# An antibody Fv against a bacterial cupin

The surface that this antibody covered on its target, a bacterial cupin, was made mostly of loops. A patch rich in proline and leucine lay beside nonpolar strand residues, while the C-terminal stretch offered valine, proline and positively charged side chains. All structures and binding effects described here were computed, not measured.

Target sequence: MKKLLVAACLVATFSGQALASEEPSLSDKLAPKVEQLAKSTLSWEGSELPAYGEGTPEITVLKITIPAKAQLPLHEHPAINAGVLTKGQLTVITQDKVAGKKELKMKAGDSLIEVVNTCHYGRNEGDEPAEIIVFYAGTKDQVVTTPSKRCV

Starting design: VH: QVHLVQSGAEVKKPGASVKVSCKASGYTITNDYVHWVRQAPGQRLEWMGWIWAYKGETRYSQKFQDRVTITRDTSASTAYMELSSLRSEDTAVYYCALEPVEYFLFYLIIWGQGTMVTVSS VL: DIVMTQSPDSLAVSLGERATINCKSSQNLKIGDYPHNYLAWYQQKPGQPPKLLFYWASTPASGVPDRFSGSGSGTDFTLTISSLQAEDVAVYYCHQDYSEEWTFGGGTKVEIK

In silico complex, binder last:
């Protein structure tokens, strides 16, 4: 009966896209603002993340402060981990005997889906301290960092 | 603040075995590496092996691999080194050394006080 | 095995004078482009365990006096005491932790002349 009216309403709906420039309502001002910083099955350098481990989950959250001009030891993580740089700048560098090194330069507000079981280190080339908050998704009693001797 | 306390001095006859303990106080050995290093009188430091406390994996010096066994008891925060078929040239001070792996402290090796083992007939 | 060679075996130095200790490794102690060398310096006094002075060849451990310095890269390393004090009488060792299997230099005994 009103199929043409439905089509006309759809045309008006397309013309109503000009109405998308209307001032937001008060409820829109109170709505949370959501920005997706990362979503991936891959680390920042393009390698696939491993499966989640079996057993009791254990989350470790670290705030890491890296002094100006300092760098972290060469290491790897056995647990899936992600982080957000909250202050300063940080360069993350992988060591890869086959593909060579890869670098990711981060500034405050940038997120990181870190490499897993891959040797890497962080370097603060800036004149101010860098701060990064890192979330490790492991299993109970799993270590989150393994020292450089596993990278040789 | 973190201390490694080793068991006391031992006197052994040739052919015997010795087992030296190394207990961490103020620290729980969970993920760390514990190394064993000996020093004969007037000689250099000689690495014997390590144990990775997390998995119990060991690595031994080729010189000692047939005679040394390194173990740990994580609930007691203690590592052990056993040396069998003792000879007079095994007379030495035996050290444990903790390589912490948490929070990027890998370079801050902590040493025990040493255990004198004397092998004589 | 990575062979660590120290020189000299012993060194007699007057109080306030410079002491220089050399260490050579049989191979490069750097991993790829990582800038630090996996070399440490230890001080050992009679009846005591080794005490860490430097890691990464040139980075001082906490509480190490300013008269001590570590330098060098790759295969050649130096520990320097710019003005020897009585408390510096000890045996000094270089140490590599580049590999999973540690090796130490033969030691350098520093004495007051």
């Amino acid at each position: 009966m009103k199929k043409l009216l439905v089509a006309a309403c759809l045309v008006a709906t397309f013309s109503g896209q000009a109405l998308a420039s209307e001032e937001p309502s008060l409820s829109d001002k109170l709505a949370p603002k959501v920005e997706q910083l990362a979503k991936s099955t891959l680390s920042w350098e393009g390698s696939e993340l491993p499966a989640y481990g079996e057993g009791t989950p254990e989350i470790t959250v670290l705030k890491i402060t890296i002094p100006a001009k300092a760098q972290l030891p060469l290491h790897e993580h056995p647990a899936i981990n992600a982080g957000v740089l909250t202050k300063g700048q940080l360069t993350v560098i992988t060591q890869d005997k086959v593909a060579g090194k890869k670098e990711l330069k981060m500034k405050a507000g940038d997120s990181l889906i870190e490499v897993v079981n891959t040797c890497h280190y962080g370097r603060n080339e800036g004149d101010e301290p860098a701060e990064i908050i890192v979330f490790y998704a492991g299993t109970k009693d799993q270590v989150v960092t393994t020292p450089s001797k596993r990278c040789v | 603040q973190v201390h490694l306390v080793q068991s006391g001095a031992e006197v052994k006859k040739p052919g015997a075995s010795v087992k030296v303990s190394c207990k961490a106080s103020g620290y729980t050995i969970t993920n760390d590496y514990v190394h064993w290093v000996r020093q004969a009188p007037g000689q250099r430091l000689e690495w014997m092996g390590w144990i990775w406390a997390y998995k119990g994996e060991t690595r031994y010096s080729q010189k000692f691999q047939d005679r040394v066994t390194i173990t740990r008891d994580t609930s007691a925060s203690t590592a052990y080194m056993e040396l069998s078929s003792l000879r007079s040239e095994d007379t030495a001070v035996y050290y444990c050394a903790l390589e912490p792996v948490e929070y990027f402290l890998f370079y801050l090796i902590i040493w025990g006080q040493g255990t004198m083992v004397t092998v004589s007939s | 095995d990575i062979v660590m060679t120290q020189s000299p075996d012993s060194l007699a130095v007057s109080l306030g004078e410079r002491a220089t200790i050399n260490c050579k490794s049989s191979q490069n102690l750097k991993i790829g482009d990582y800038p630090h060398n996996y070399l440490a310096w230890y001080q050992q006094k009679p009846g005591q365990p080794p005490k860490l002075l430097f890691y990464w060849a040139s980075t001082p451990a906490s509480g190490v006096p300013d008269r001590f310095s570590g330098s060098g890269s790759g295969t050649d390393f130096t520990l320097t005491i710019s003005s020897l004090q009585a408390e510096d009488v000890a045996v000094y060792y270089c140490h590599q932790d580049y590999s999973e299997e540690w090796t130490f230099g033969g030691g350098t005994k520093v004495e007051i002349k």

HC and LC mark the antibody's heavy and light chains, and residues without a prefix belong to the target. Numbering is sequential along each chain. Each mutant was made from the working design, the best one found up to that point.

## CDR-L1 and its polar neighbours

The first mutation, LC His36 to Asn, replaced a ring that only grazed Gln71. In this mutant, predicted target binding was enhanced, and it became the working design. The asparagine formed a hydrogen bond to Gln71, although LC Tyr98 lost contact with Val152. A compact amide probably met the glutamine at a better angle than the ring could.

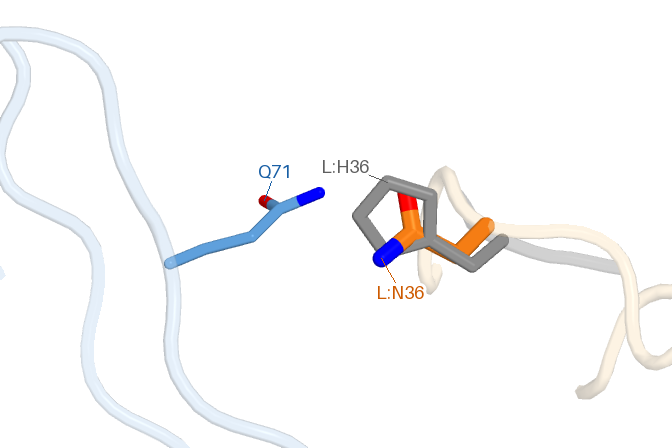
LC His36 to Asn beside Gln71, with the old side chain gray, the new one orange and the target blue. Dashes in these pictures mark polar contacts in a single prediction; the text counts only contacts that most of the models share.

LC Asp33 to Glu lengthened a side chain that lay against Lys101 and formed a salt bridge with it. The computed verdict was neutral, and the aspartate stayed. Glutamate kept the salt bridge and exchanged the packing for a backbone hydrogen bond to Gln95. The flexible lysine could apparently accommodate either acid.

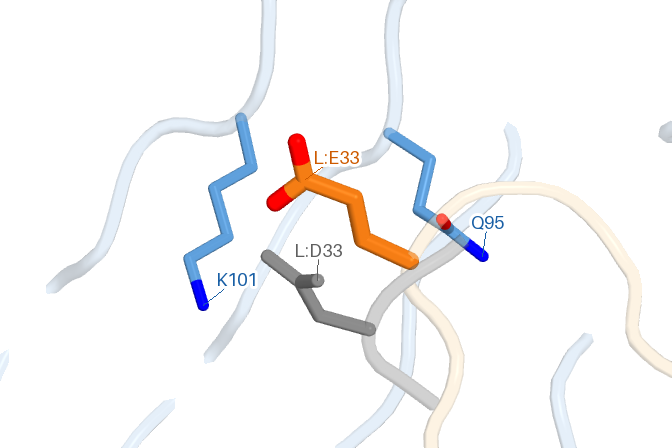
LC Asp33 to Glu, with Gln95 and Lys101.

LC Tyr38 to Trp enlarged a residue in light contact with Leu74. Predicted binding deteriorated relative to the working design. The indole rested against Lys149, so the contacts alone did not explain the loss; the added bulk or the missing hydroxyl may have mattered.

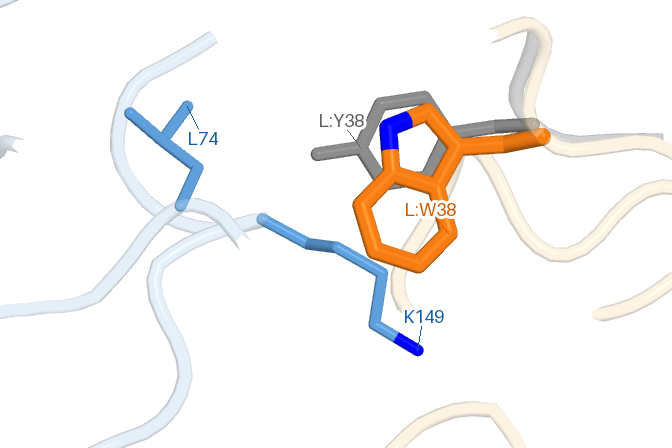
LC Tyr38 to Trp, with Leu74 and Lys149.

## CDR-H3 and the target's prolines

HC Tyr107 to Lys replaced a ring that lay on Pro73. The mutant's predicted binding was diminished. Lysine found no lasting partner, HC Phe104 lost Pro73 and His75, and HC Phe106 also lost Pro73. New light-chain contacts with Gln95 and Val152 did not compensate. Aromatic faces pack well against proline, and this one probably also supported its neighbours.

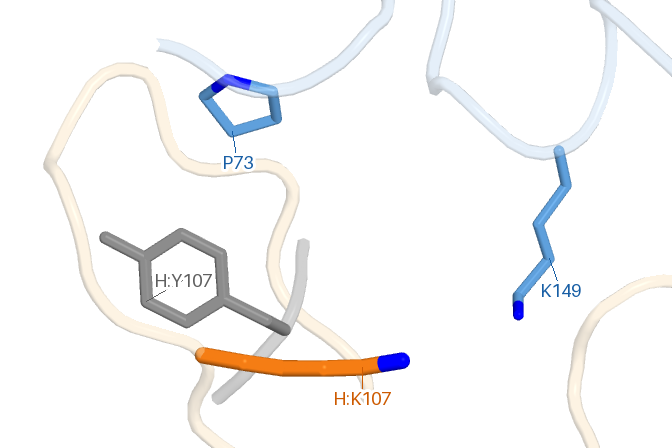
HC Tyr107 to Lys, with Pro73 and Lys149.

The next mutant combined HC Glu57 to Asp, HC Val101 to Phe, HC Phe106 to Arg and LC Asp33 to Leu. In the working design, the glutamate had no steady partner, the valine touched Pro147, the phenylalanine covered Pro73, His75 and Pro147, and the aspartate paired with Lys101. The computed verdict was a large loss. No reliable binding geometry emerged, so new contacts could not be assigned. Placing a charge among the prolines was a plausible cause, though no mutation was isolated.

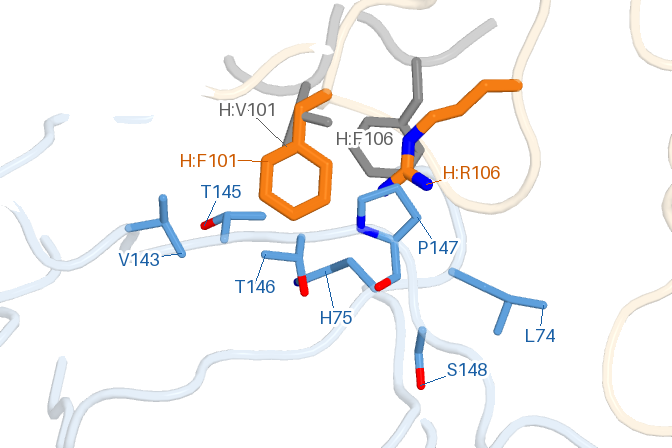
HC Val101 to Phe and HC Phe106 to Arg, laid onto the earlier design's pose near His75, Thr146 and Pro147.

## The flanks at Val143 and Leu74

HC Thr30 to Arg altered a CDR-H1 residue with no persistent target contact. Predicted binding improved over the working design, and the mutation was carried forward. Arginine donated hydrogen bonds to the backbone of Asp141 and Gln142. Its length presumably brought it to carbonyl groups beyond threonine's reach.

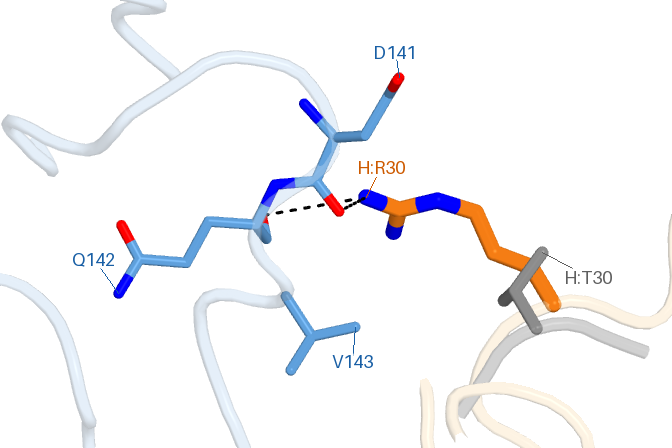
HC Thr30 to Arg, with Asp141, Gln142 and Val143.

LC Ile31 to Tyr changed a residue that nestled against Leu74, Cys151 and Val152 while its backbone bonded to Gln95. Modelled target binding was diminished in this mutant. Tyrosine kept those nonpolar partners and bonded to the backbone of Cys151, but now merely leaned on Gln95. Lys149 switched its pairing from LC Glu100 to HC Glu99 and LC Asp97, and HC Phe104 left Thr145. In this setting, the rearrangement seemingly cost more than it returned.

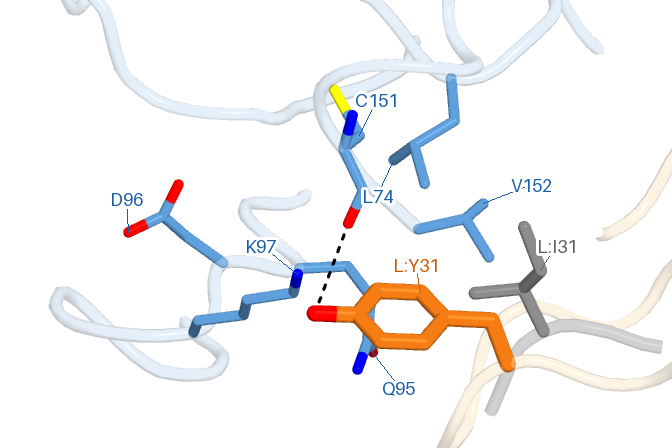
LC Ile31 to Tyr, with Leu74, Gln95, Cys151 and Val152.

HC Tyr54 to Glu replaced a CDR-H2 ring that covered Val143. The verdict was a predicted loss. Glutamate scarcely reached the valine, and HC Arg30 lost its bond to the Asp141 backbone. A carboxylate was probably a poor cover for this nonpolar side chain.

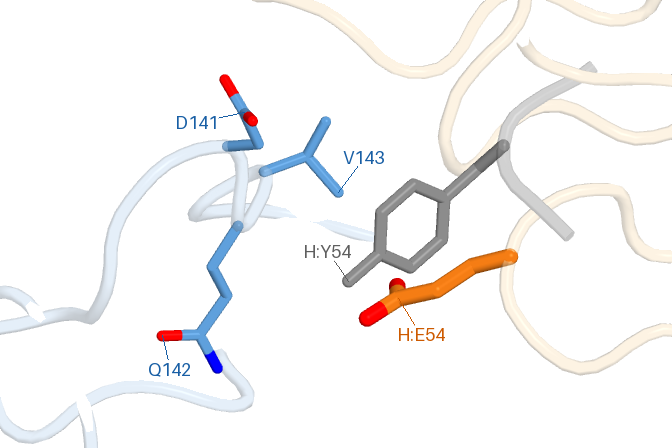
HC Tyr54 to Glu, with Asp141, Gln142 and Val143.

HC Arg30 to Lys, HC Tyr103 to Phe, LC Tyr34 to Lys and LC Glu100 to Asn came together. The arginine had bonded to the backbone of Asp141 and Gln142, HC Tyr103 had brushed Leu62, and the glutamate had paired with Lys149. LC Tyr34 had contacted Leu74 and Tyr121, with hydrogen bonds to Gln95 and the Leu72 backbone. Predicted binding deteriorated sharply, and the antibody could not be placed with confidence. Removing the well-connected LC Tyr34 may have contributed, but its share could not be separated.

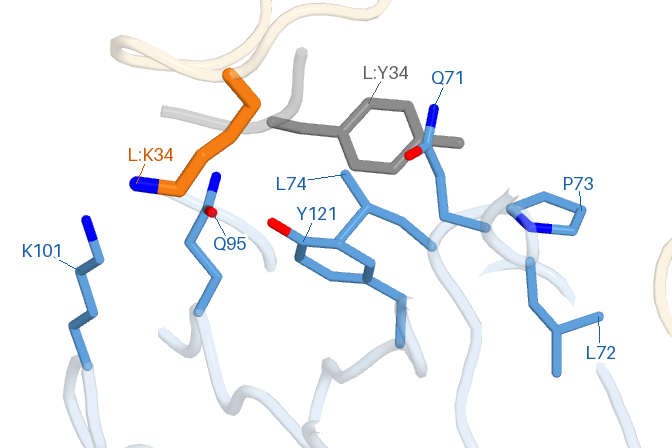
LC Tyr34 to Lys, laid onto the earlier design's pose near Leu72, Leu74, Gln95 and Tyr121.

## Pro73 and the basic C-terminal stretch

Another mutant joined HC Val101 to Trp, LC Ile31 to Tyr, LC Thr59 to Asn and LC Glu100 to Asp. The valine had touched Pro147, and the isoleucine Leu74, Gln95, Cys151 and Val152. The threonine had no steady partner, while the glutamate paired with Lys149. Predicted target binding was enhanced, and all four mutations entered the working design.

HC Trp101 spanned Pro73 and Pro147, LC Tyr31 lay against Leu74, Arg150 and Cys151, and LC Asn59 stayed clear of the target. LC Asp100 paired with Arg150, while Lys149 gained salt bridges to HC Glu99 and LC Asp97 and contact with LC Tyr38. In exchange, HC Tyr107 left Pro73, LC Asp33 lost its bridge to Lys101, and LC Tyr34 lost its bond to Gln95. Broader proline coverage and pairing of both basic residues plausibly explained the gain. Because LC Tyr31 had been unfavourable alone, its companions either changed its effect or outweighed it.

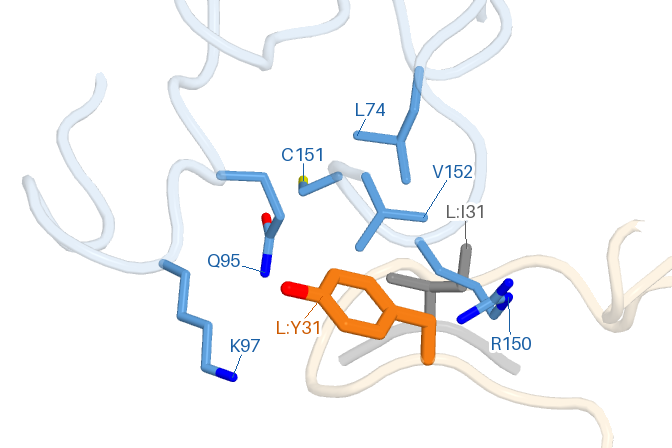
LC Ile31 to Tyr, with Leu74, Gln95, Arg150 and Cys151.

HC Trp52 to Tyr, HC Pro100 to Ala, HC Trp101 to Thr and LC Tyr38 to Glu followed. HC Trp52 had touched Thr146, HC Trp101 both Pro73 and Pro147, and LC Tyr38 Lys149; HC Pro100 had no regular contact. The computed verdict was a large loss. HC Tyr52 only skimmed Val143 and Thr146, the threonine kept Pro147 alone, and neither alanine nor glutamate engaged the target. Despite some new packing elsewhere, light-chain contacts with Arg150 and the Leu72 backbone were lost. Shrinking several aromatic residues at once probably left the interface underfilled.

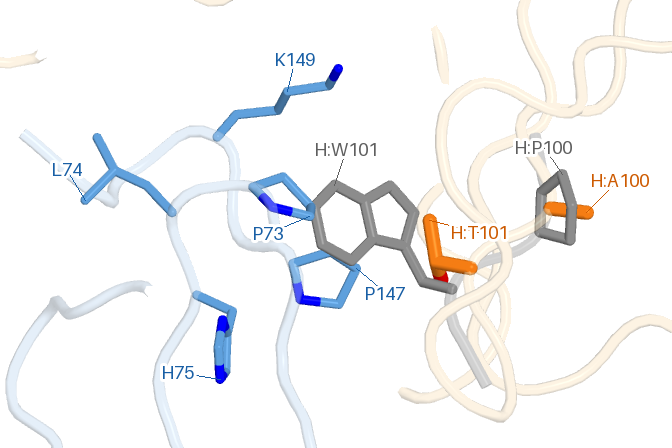
HC Trp101 to Thr and HC Pro100 to Ala, with Pro73, Pro147 and Lys149.

LC Trp56 to Thr removed a CDR-L2 ring that touched Pro73. Predicted binding held steady, and the working design was unchanged. Threonine made no lasting contact, which suggested that this ring was dispensable while CDR-H3 covered the same proline.

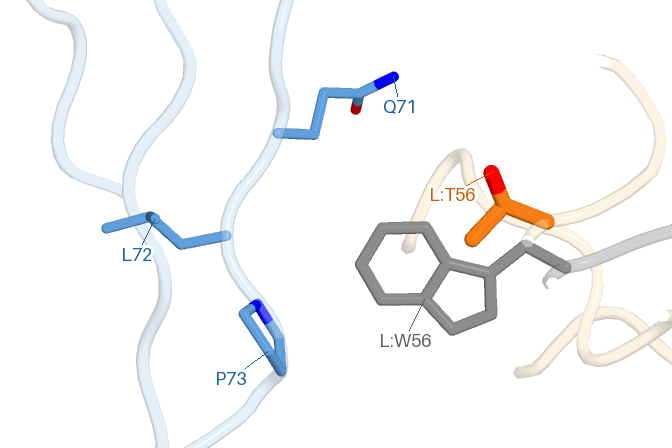
LC Trp56 to Thr, with Gln71, Leu72 and Pro73.

HC Arg30 to Thr and HC Trp101 to Val were combined with LC Tyr38 to Phe and LC Asp100 to Thr. The arginine had engaged Asp141 and Val143, the tryptophan both prolines, the tyrosine Lys149 and the aspartate Arg150. The mutant's expected binding was diminished. The antibody shifted, leaving HC Thr30 without a partner, HC Val101 on Pro147, LC Phe38 on Val152 and LC Thr100 on Lys149. LC Asp97 also lost its salt bridge. HC Phe106 and HC Tyr107 regained proline contacts, apparently too little to offset the missing polar links.

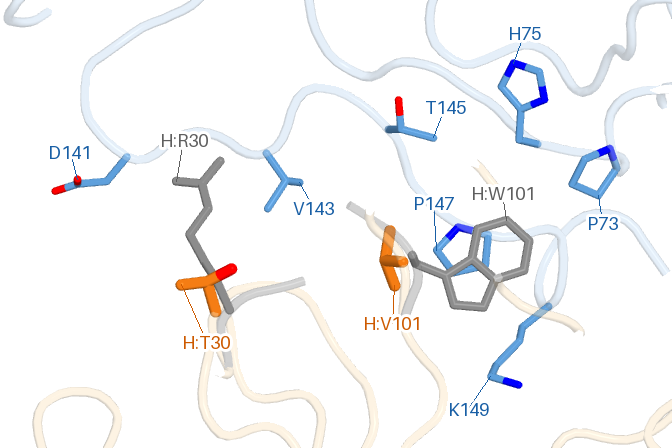
HC Trp101 to Val and HC Arg30 to Thr, with Pro73, Asp141, Val143 and Pro147.

## Around Tyr121, Val143 and Arg150

HC Tyr54 to His, LC Pro35 to Arg, LC Tyr98 to Phe and LC Asp100 to Ala were tested together. HC Tyr54 had covered Val143, the proline had rested on Gln71 and Tyr121, and the other two had held Arg150. The predicted verdict was a large loss. Histidine kept Val143, while LC Arg35 paired with Glu125 but pressed close to the like charge of Arg123. LC Phe98 and LC Ala100 only grazed Val152 and Lys149, respectively, and HC Arg30 lost its bond to Asp141. Repulsion and the release of Arg150 were both likely contributors.

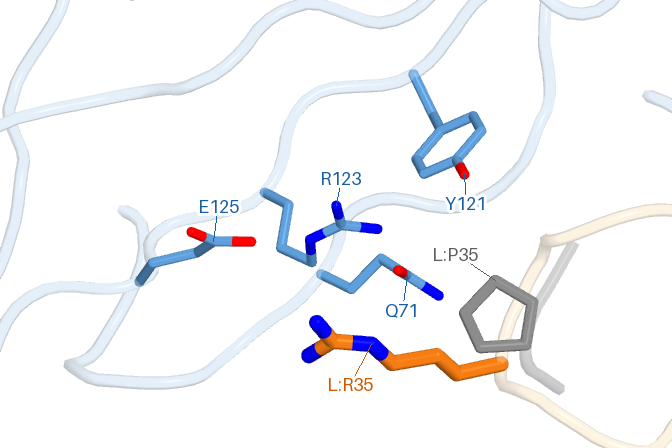
LC Pro35 to Arg, with Gln71, Tyr121, Arg123 and Glu125.

HC Tyr54 to Phe, HC Phe106 to Leu, LC Tyr38 to Phe and LC Tyr98 to Trp changed residues that touched Val143, Pro73, Lys149 and Arg150, respectively. Predicted binding deteriorated greatly against the working design. HC Phe54 and LC Trp98 preserved their predecessors' contacts, but the leucine lost Pro73 and LC Phe38 only brushed Leu74 and Lys149. These latter two mutations were the likelier causes, although neither was tested alone.

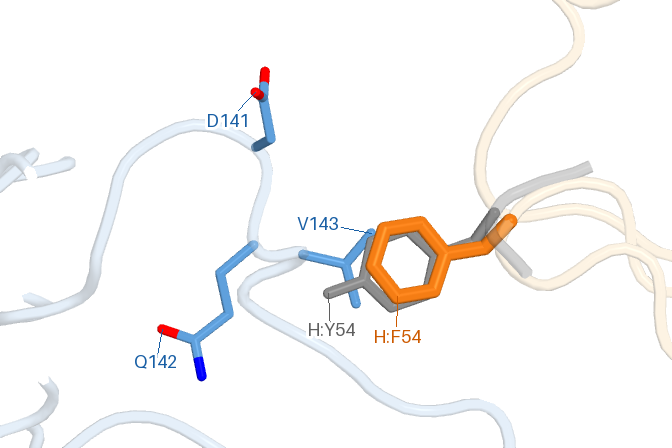
HC Tyr54 to Phe, with Asp141, Gln142 and Val143.

## The interface as a whole

The best design carried HC Thr30 to Arg, HC Val101 to Trp, LC Ile31 to Tyr, LC His36 to Asn, LC Thr59 to Asn and LC Glu100 to Asp. Its predicted binding was far better than that of the starting design, and its interface was modelled with confidence.

Final design: VH: QVHLVQSGAEVKKPGASVKVSCKASGYTIRNDYVHWVRQAPGQRLEWMGWIWAYKGETRYSQKFQDRVTITRDTSASTAYMELSSLRSEDTAVYYCALEPWEYFLFYLIIWGQGTMVTVSS VL: DIVMTQSPDSLAVSLGERATINCKSSQNLKYGDYPNNYLAWYQQKPGQPPKLLFYWASNPASGVPDRFSGSGSGTDFTLTISSLQAEDVAVYYCHQDYSDEWTFGGGTKVEIK

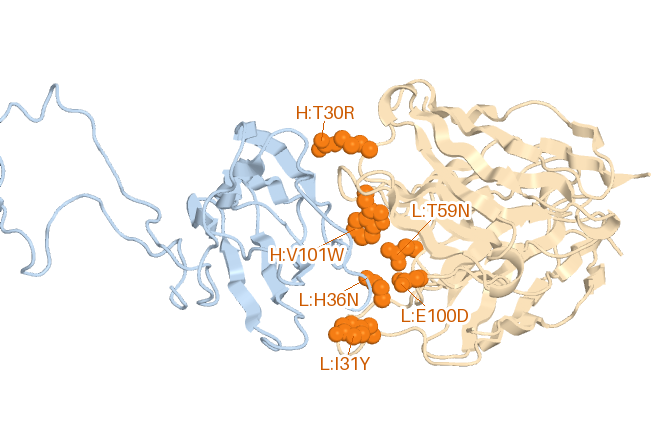
The whole final complex, with the target pale blue, the binder pale orange and side chains that differ from the start as orange spheres.

The predictions favoured aromatic cover for the target's nonpolar surface: HC Trp101 across Pro73 and Pro147, HC Phe106 on Pro73, HC Tyr54 on Val143 and LC Tyr34 against Leu74 and Tyr121. HC Phe104, which was never varied, reached Ile64 and Leu72. Around this core, they favoured a long hydrogen-bond donor at HC position 30, acids at HC position 99 and LC positions 97 and 100 facing Lys149 and Arg150, and tyrosine at LC position 38. Asparagine was preferred to histidine at LC position 36, although its bond to Gln71 was not among the final contacts. Only HC Arg30 and LC Asn36 were shown to improve predicted binding as single mutations.

The predictions disfavoured charged replacements for the rings at HC positions 54 and 107, and tryptophan at LC position 38. Less directly, the combined mutants argued against shrinking the CDR-H3 aromatics, removing the acid at LC position 100 or placing a positive charge beside Arg123.